# Redesigning an antibody Fv against an HPF/RaiA family protein

The target is an HPF/RaiA family ribosome-associated protein: MKIITLHSPIHIHELFNILQHKLNALFQERRQVDINFTISGHNDVIEISQHDLYDGVLFKLEIVGQELHITRNEHYVDDVNSLTVESILNDLFADVAGKRGTDLVQEG

The starting Fv, numbered sequentially along each chain: VH: QVQLVQSGAEVKKPGASVKVSCKAFGYGFTDRGVHWVRQAPGQGLEWVGWISGKKDITNYAQKFQGRVTMTRDTSISTAYMELSRLRSDDTAVYYCARPNNLNHAFEIWGQGTMVTVSS VL: DIQMTQSPSSVSASVGDRVTIACRASESILDVVNWYQQRPGKAPQLLIYAASKLASGVPSRFSGSGSGTDFTLTINSLQPEDFATYYCQQYYDTEWTFGGGTKLEIK

Structure prediction before any mutation:
Amino acid sequence: MKIITLHSPIHIHELFNILQHKLNALFQERRQVDINFTISGHNDVIEISQHDLYDGVLFKLEIVGQELHITRNEHYVDDVNSLTVESILNDLFADVAGKRGTDLVQEG
Amino acid sequence: QVQLVQSGAEVKKPGASVKVSCKAFGYGFTDRGVHWVRQAPGQGLEWVGWISGKKDITNYAQKFQGRVTMTRDTSISTAYMELSRLRSDDTAVYYCARPNNLNHAFEIWGQGTMVTVSS
Amino acid sequence: DIQMTQSPSSVSASVGDRVTIACRASESILDVVNWYQQRPGKAPQLLIYAASKLASGVPSRFSGSGSGTDFTLTINSLQPEDFATYYCQQYYDTEWTFGGGTKLEIK
Repeated sequence: MKIITLHSPIHIHELFNILQHKLNALFQERRQVDINFTISGHNDVIEISQHDLYDGVLFKLEIVGQELHITRNEHYVDDVNSLTVESILNDLFADVAGKRGTDLVQEG
Repeated sequence: QVQLVQSGAEVKKPGASVKVSCKAFGYGFTDRGVHWVRQAPGQGLEWVGWISGKKDITNYAQKFQGRVTMTRDTSISTAYMELSRLRSDDTAVYYCARPNNLNHAFEIWGQGTMVTVSS
Repeated sequence: DIQMTQSPSSVSASVGDRVTIACRASESILDVVNWYQQRPGKAPQLLIYAASKLASGVPSRFSGSGSGTDFTLTINSLQPEDFATYYCQQYYDTEWTFGGGTKLEIK
């Protein structure tokens, strides 16, 4: 689980909009295949999945107070597609961290 | 049956352009992008680039930047690769190939198109 | 970009022999390697994906192994139809690259 501590509030809808506009296009450009991930939001949680290819949720994002929590599916830590999604999430939210947050604590 | 059928052999002079076609059969054309790979006579395989299935997202190998353009016409299920400012070392067989989304492997290949560049 | 160095460039062998072909990546690429067979005058065909997994219809005499930088393709009892050229290919980054090929010839 990765945690980003935010200096100012961010709403889950802002994260959802970023992912809806950017995730699949960035993924397809980086991997050069036509996978489309499903991005769903409910109860202040965003889930990223692709049920034709993977069992369960690949990534979960939630805001807890002033923290953005990013949880990956540990069954796919060596999968090139899952690693690519993780890299994109890190890139997209590095800007958020640089403007709104502090350094991350990585947990295994 | 799934297949990719390419246009016929081309003979070109240095400085000209060539446009190779790749027609898809047996699957939803926009479900998968197309990669292009070339092979000079007696030589190895060389990746040229890719175009996405649903959008016009393209990536080209650095060696071909500025000389290659990949396009598609979804109404006839056909992808194209155009290479400009041809030179003799562009003489090769040009293949189109369709990747598998999970493992990215080229499971389906066209038959190849020989492009010969000579004065 | 990631260079794939394939060795040997050619090998002469007899039907029934065991042959091992090596491929080395210039940086660690996990298991993100495919192997192709190309018979003379034909398009390449997929043999192995993800370093070690047999593609559909590929005989069990073919096997792949490795991760990180060092990968091998092994053919355990050559058949006449196996005399071809073999290529490794990485898909770890956006500049997909092939090894230089290994031509397998009859002795």

All structures and binding outcomes here are computational estimates, and none has been measured.

Mutant 1. Heavy P99V, N101P and H104E are together predicted to be beneficial. Heavy His104 lay against target Arg31; glutamate forms a salt bridge with it, while keeping the contact with target Val33 and the hydrogen bond to Asn81. Heavy Val99 and Pro101 touch the target more lightly than their predecessors. The charge pair is the likeliest source of the gain, though it is not tested alone. All three substitutions carry forward into the incumbent, the best design so far.

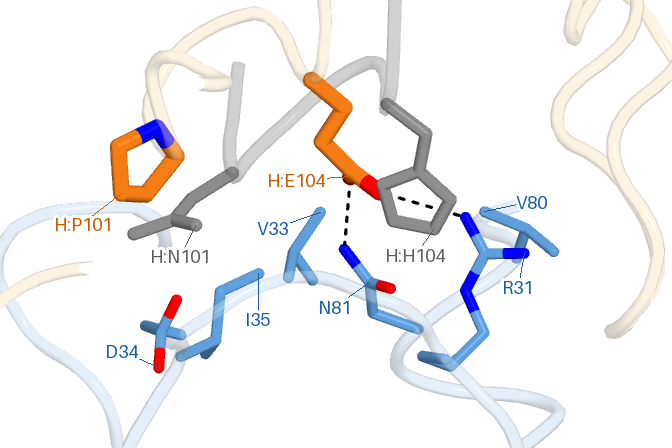
Heavy H104E and N101P near target Arg31, Val33, Asp34 and Asn81, with old side chains gray, new ones orange and target residues blue. Each close-up shows one of several predicted models, with close polar atoms joined by dashes; the text counts only contacts that most of the models share.

Mutant 2. With heavy I57F, N59M and L102I, the model finds binding less likely than for the incumbent. Heavy Met59 reaches target Arg30 but cannot replace asparagine's hydrogen bonds to the backbone of target Gln28 and Glu29. Heavy Phe57 loses target Ala25, while heavy Ile102 keeps target Leu53. Exchanging polar bonds for packing may be a poor trade here.

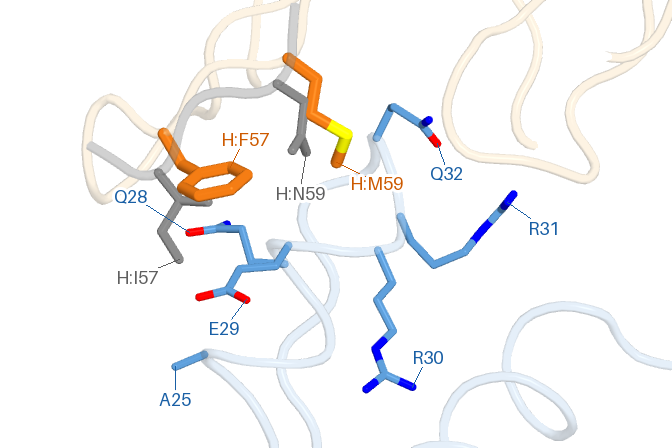
Heavy N59M and I57F beside target Ala25, Gln28, Glu29, Arg30 and Gln32.

Mutant 3. Heavy V99F with light L30N and Y92I is predicted to be strongly deleterious. In the incumbent, light Tyr92 rests on target Val80, and heavy Val99 and light Leu30 only graze the target. The model cannot place this mutant reliably, so there are no new contacts to explain the drop.

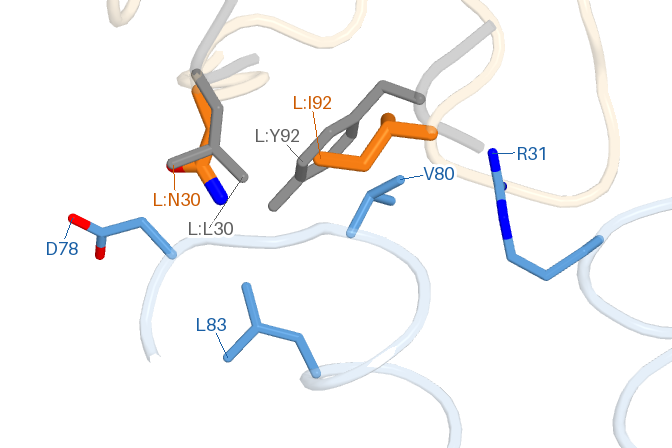
Light Y92I and L30N with target Arg31, Asp78, Val80 and Leu83.

Mutant 4. Heavy D31N plus light L30F and D93E makes binding less likely, by the model. Light Phe30 presses on target Asp78 and Leu83, which leucine hardly reached, and the other two positions stay peripheral. The contacts do not explain the loss.

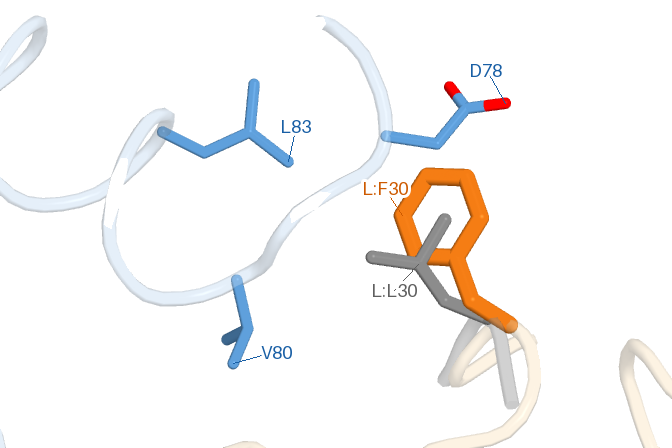
Light L30F beside target Asp78, Val80 and Leu83.

Mutant 5. Heavy R32Y, K55L and I57V give a design more likely to bind, by the model, and it becomes the incumbent. Heavy Lys55 had no stable partner, whereas leucine settles against Asn24 and Gln28 on a target helix. Heavy Ser52 also gains a hydrogen bond to that Gln28. Heavy Val57 keeps isoleucine's contacts and heavy Tyr32 stays marginal, so better coverage of the helix plausibly explains the gain.

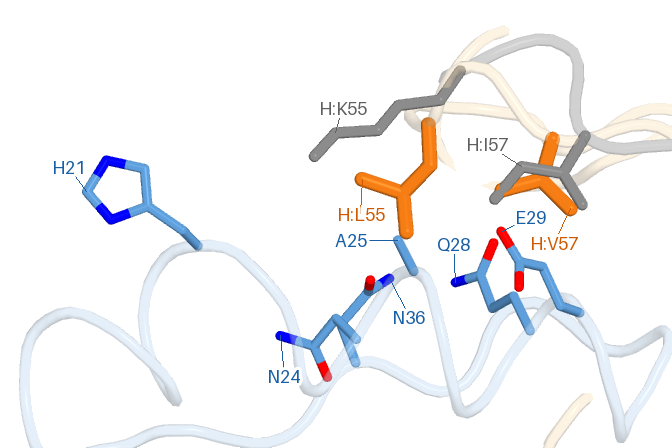
Heavy I57V and K55L along target Asn24, Ala25, Gln28 and Glu29.

Mutant 6. Combining heavy P101G and L102A with light V32F is predicted to be highly deleterious. The trimmed heavy CDR3 loop gives up its packing against target Asp34, Asp52 and Leu53, and glycine may also loosen it. Light Phe32 adds target Leu83 to its Val80 contact, apparently without compensating.

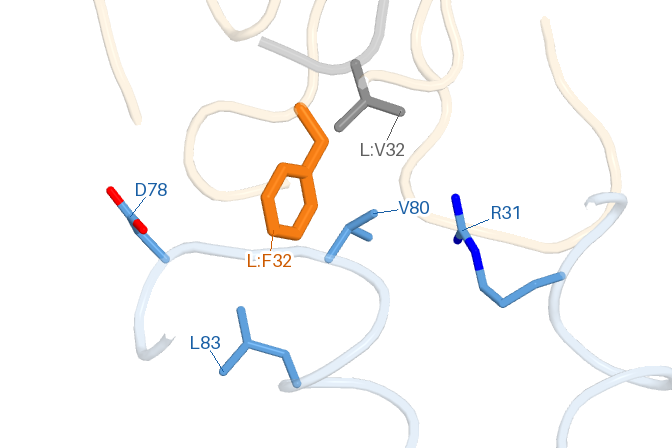
Light V32F with target Arg31, Asp78, Val80 and Leu83.

Mutant 7. For heavy W50Y and N59R with light Y91D, the prediction is neutral, and the incumbent stays. Heavy Tyr50 trades packing on target Gln28 and Val33 for a hydrogen bond to Asp34. Heavy Arg59 drops the bond to the target's Gln28 backbone, while light Asp91 keeps its own backbone bond to target Arg31. Gains and losses may cancel.

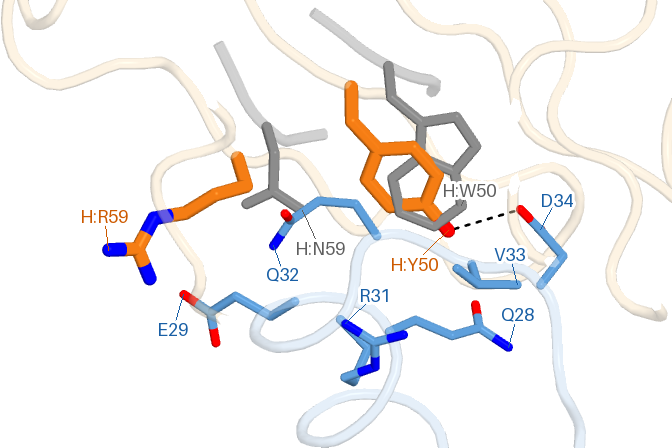
Heavy W50Y and N59R around target Gln28, Gln32, Val33 and Asp34.

Mutant 8. Heavy G33Y and N59D with light L30I leave the Fv far less likely to bind, by the model, and no dependable complex emerges. Heavy Gly33 bonded to target Asp34 through its backbone, so tyrosine may crowd a close approach. Heavy Asp59 could also repel target Glu29.

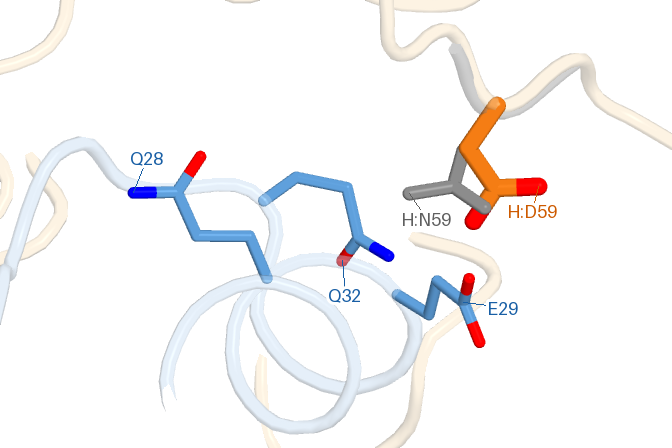
Heavy N59D laid onto the incumbent's pose, near target Gln28, Glu29 and Gln32.

Mutant 9. Heavy L55F and N59V with light T94E are predicted to be neutral and are not kept. Heavy Phe55 extends to target Ala25, but heavy Val59 and light Glu94 retain packing while losing their hydrogen bonds. Broader packing perhaps offsets the missing bonds.

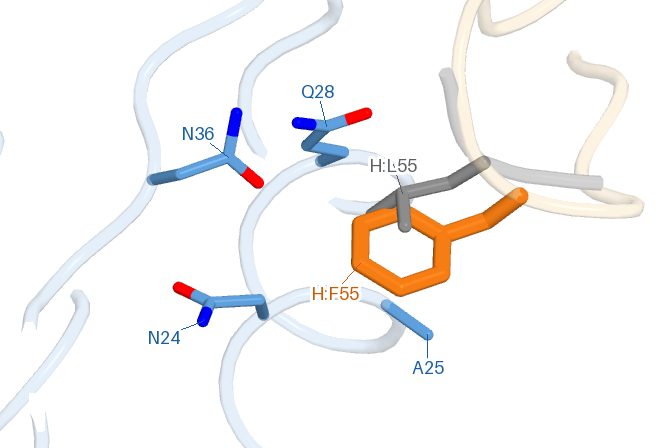
Heavy L55F beside target Asn24, Ala25 and Gln28.

Mutant 10. Heavy L55F returns with heavy D31S and light V32G, and the predicted effect is strongly deleterious. Heavy Phe55 makes the same contacts as in mutant 9, and heavy Ser31 remains peripheral. Suspicion falls on light Gly32, which has no side chain to cover target Val80, although heavy Ser52 and Val57 also lose helix contacts.

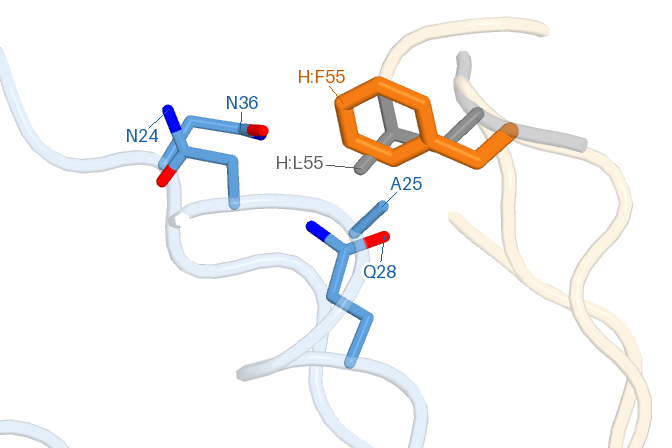
Heavy L55F with target Asn24, Ala25, Gln28 and Asn36.

Mutant 11. Heavy V57Y and P101W with light Y92W make binding much less likely in the model. Heavy Trp101 adds target Val33, and light Trp92 adds target Leu83. Meanwhile, heavy positions 50, 55, 57 and 59 each lose a contact with the target helix, suggesting that the larger rings disturb how the antibody sits.

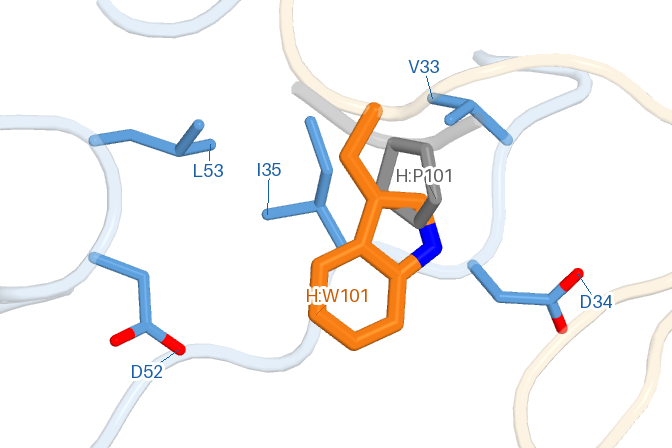
Heavy P101W among target Val33, Asp34, Ile35 and Leu53.

Mutant 12. The prediction for heavy K54R and V99W with light D93Y is strongly deleterious. Heavy Trp99 leans on target Val33, which valine only brushed, but heavy Asn59 shifts its hydrogen bond from target Gln28 to Gln32. The other two sites remain marginal. Together with mutant 3, this hints that heavy position 99 has little room for a ring.

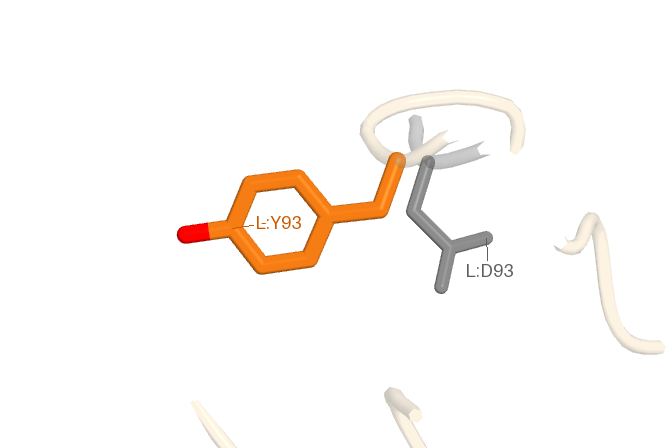
Light D93Y, with no target residue close enough to draw.

Mutant 13. Heavy W50T with light L30Q and V32Q is far less likely to bind, by the model, which finds no trustworthy arrangement. Heavy Trp50 spanned target Gln28, Gln32 and Val33, and light Val32 covered target Val80. Threonine is probably too small for the first job and glutamine too polar for the second.

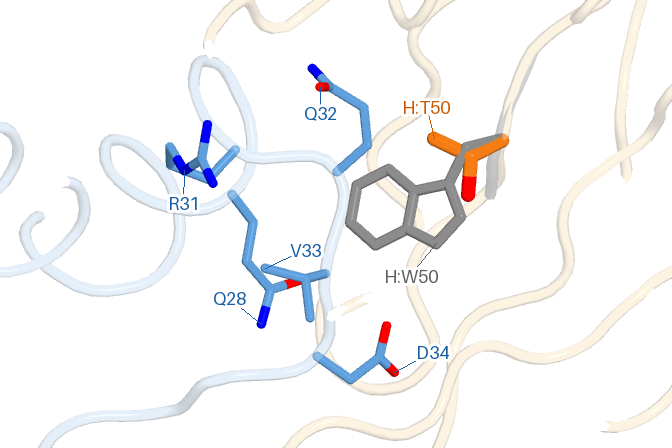
Heavy W50T laid onto the incumbent's pose, near target Gln28, Gln32 and Val33.

Mutant 14. Heavy Y32R, L55F and N100R are predicted to be deleterious. This time heavy Phe55 touches only target Gln28, and heavy Val57 loses target Ala25. Neither arginine finds a firm partner. Thinner helix coverage may contribute, and the phenylalanine's fit seems to depend on its accompanying substitutions.

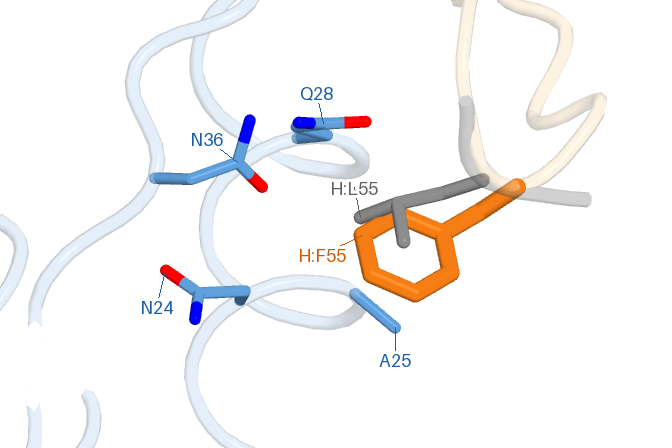
Heavy L55F near target Asn24, Ala25 and Gln28.

Mutant 15. With heavy D31I, G53R and P101A, modelled binding becomes much less likely. Heavy Arg53 keeps the backbone bond to target Asp34 and adds packing there, while heavy Ala101 and Ile31 lose touch with it. Heavy Ser52 and Leu55 let go of the target helix, perhaps because arginine reshapes their loop.

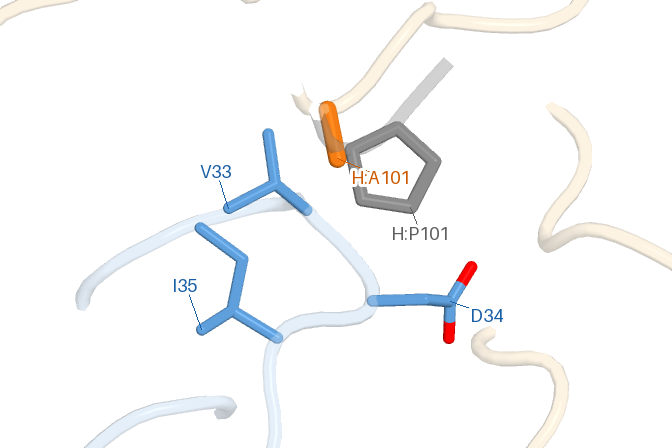
Heavy P101A beside target Val33, Asp34 and Ile35.

Mutant 16. Heavy G53A and E104G with light D93E are predicted to be highly deleterious. Glycine at heavy 104 removes the salt bridge to target Arg31, the packing on Val33 and the hydrogen bond to Asn81. That seems the main cost, since heavy Ala53 still bonds to target Asp34 and light Glu93 stays peripheral.

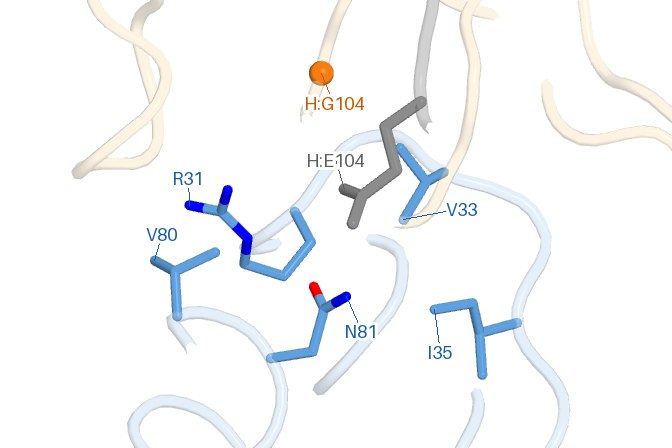
Heavy E104G with target Arg31, Val33 and Asn81.

Mutant 17. Heavy G33A, S52N and E104N make binding far less likely, by the model. Heavy Asn104 keeps glutamate's partners but offers target Arg31 only an uncharged hydrogen bond. Heavy Asn52 gains a bond to target Asp34 as heavy Ala33 loses one, and heavy Leu55 leaves the helix. The missing charge may matter, but it cannot be separated from these other losses.

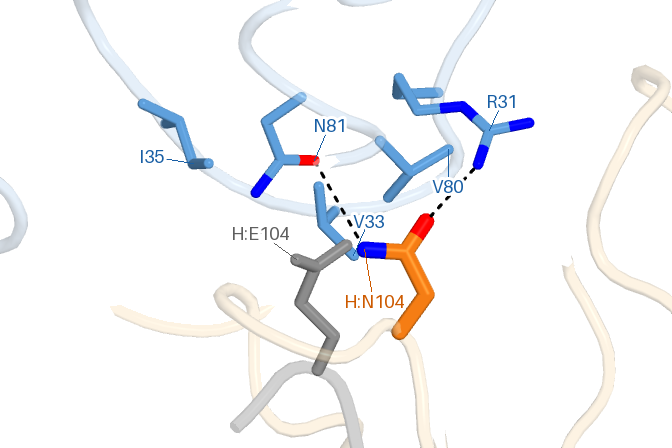
Heavy E104N with target Arg31, Val33 and Asn81.

Mutant 18. Heavy S52Y, L55D and V57I are predicted to be strongly deleterious. Short, charged heavy Asp55 abandons target Asn24 and Gln28. Heavy Tyr52 hydrogen bonds to target Asn36 instead of Gln28, and heavy Ile57 misses target Ala25. As neither lysine nor aspartate engages from heavy 55, that site appears to prefer a nonpolar side chain.

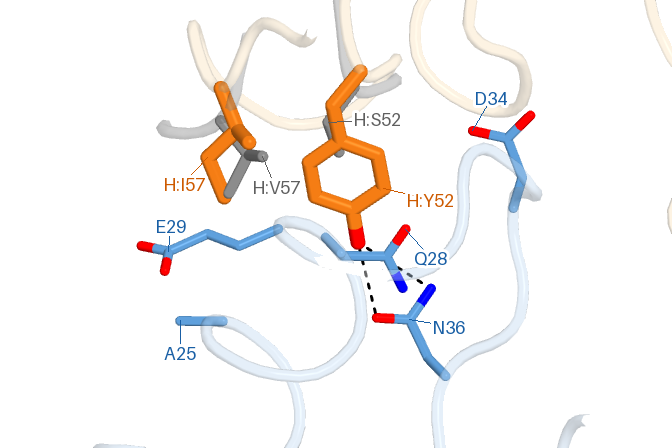
Heavy V57I and S52Y near target Ala25, Gln28, Glu29 and Asn36.

The best design overall is mutant 5, which carries heavy R32Y, K55L, I57V, P99V, N101P and H104E with an unchanged light chain. By the model, it has a confident interface and is far more likely to bind than the starting Fv.

Its sequence: VH: QVQLVQSGAEVKKPGASVKVSCKAFGYGFTDYGVHWVRQAPGQGLEWVGWISGKLDVTNYAQKFQGRVTMTRDTSISTAYMELSRLRSDDTAVYYCARVNPLNEAFEIWGQGTMVTVSS VL: DIQMTQSPSSVSASVGDRVTIACRASESILDVVNWYQQRPGKAPQLLIYAASKLASGVPSRFSGSGSGTDFTLTINSLQPEDFATYYCQQYYDTEWTFGGGTKLEIK

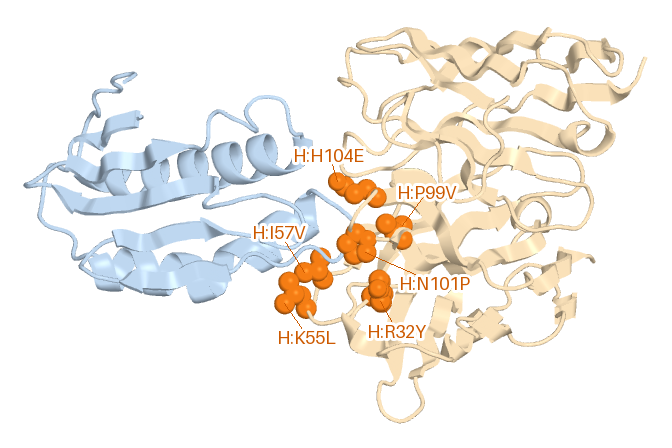
The final complex, with the target pale blue, the binder pale orange and side chains that differ from the start as orange spheres.

Because the substitutions come in groups, the target's preferences at single positions are inferences. The predictions favor a binder that grips the target loop from Arg31 to Asp34. An acidic side chain at heavy 104 pairs with target Arg31, helped by the backbone of light 91 and 92. Heavy His35, Trp47, an aromatic at heavy 50 and light Trp96 surround target Gln32, while heavy Gly33 and Gly53 offer their backbones to target Asp34.

Around that core, the predictions favor moderately sized nonpolar side chains: heavy Leu55 and Val57 on the target helix, heavy Pro101 on target Asp34, heavy Leu102 on target Leu53 and light Val32 on target Val80. Small, polar heavy Ser52 suits target Gln28, and heavy 59 tolerates some variety. They disfavor removing the charge at heavy 104, enlarging the two glycines, putting bulky aromatics at heavy 99 or 101, and stripping away nonpolar contacts. An added contact counts for little in these models when the hold on the target helix slips.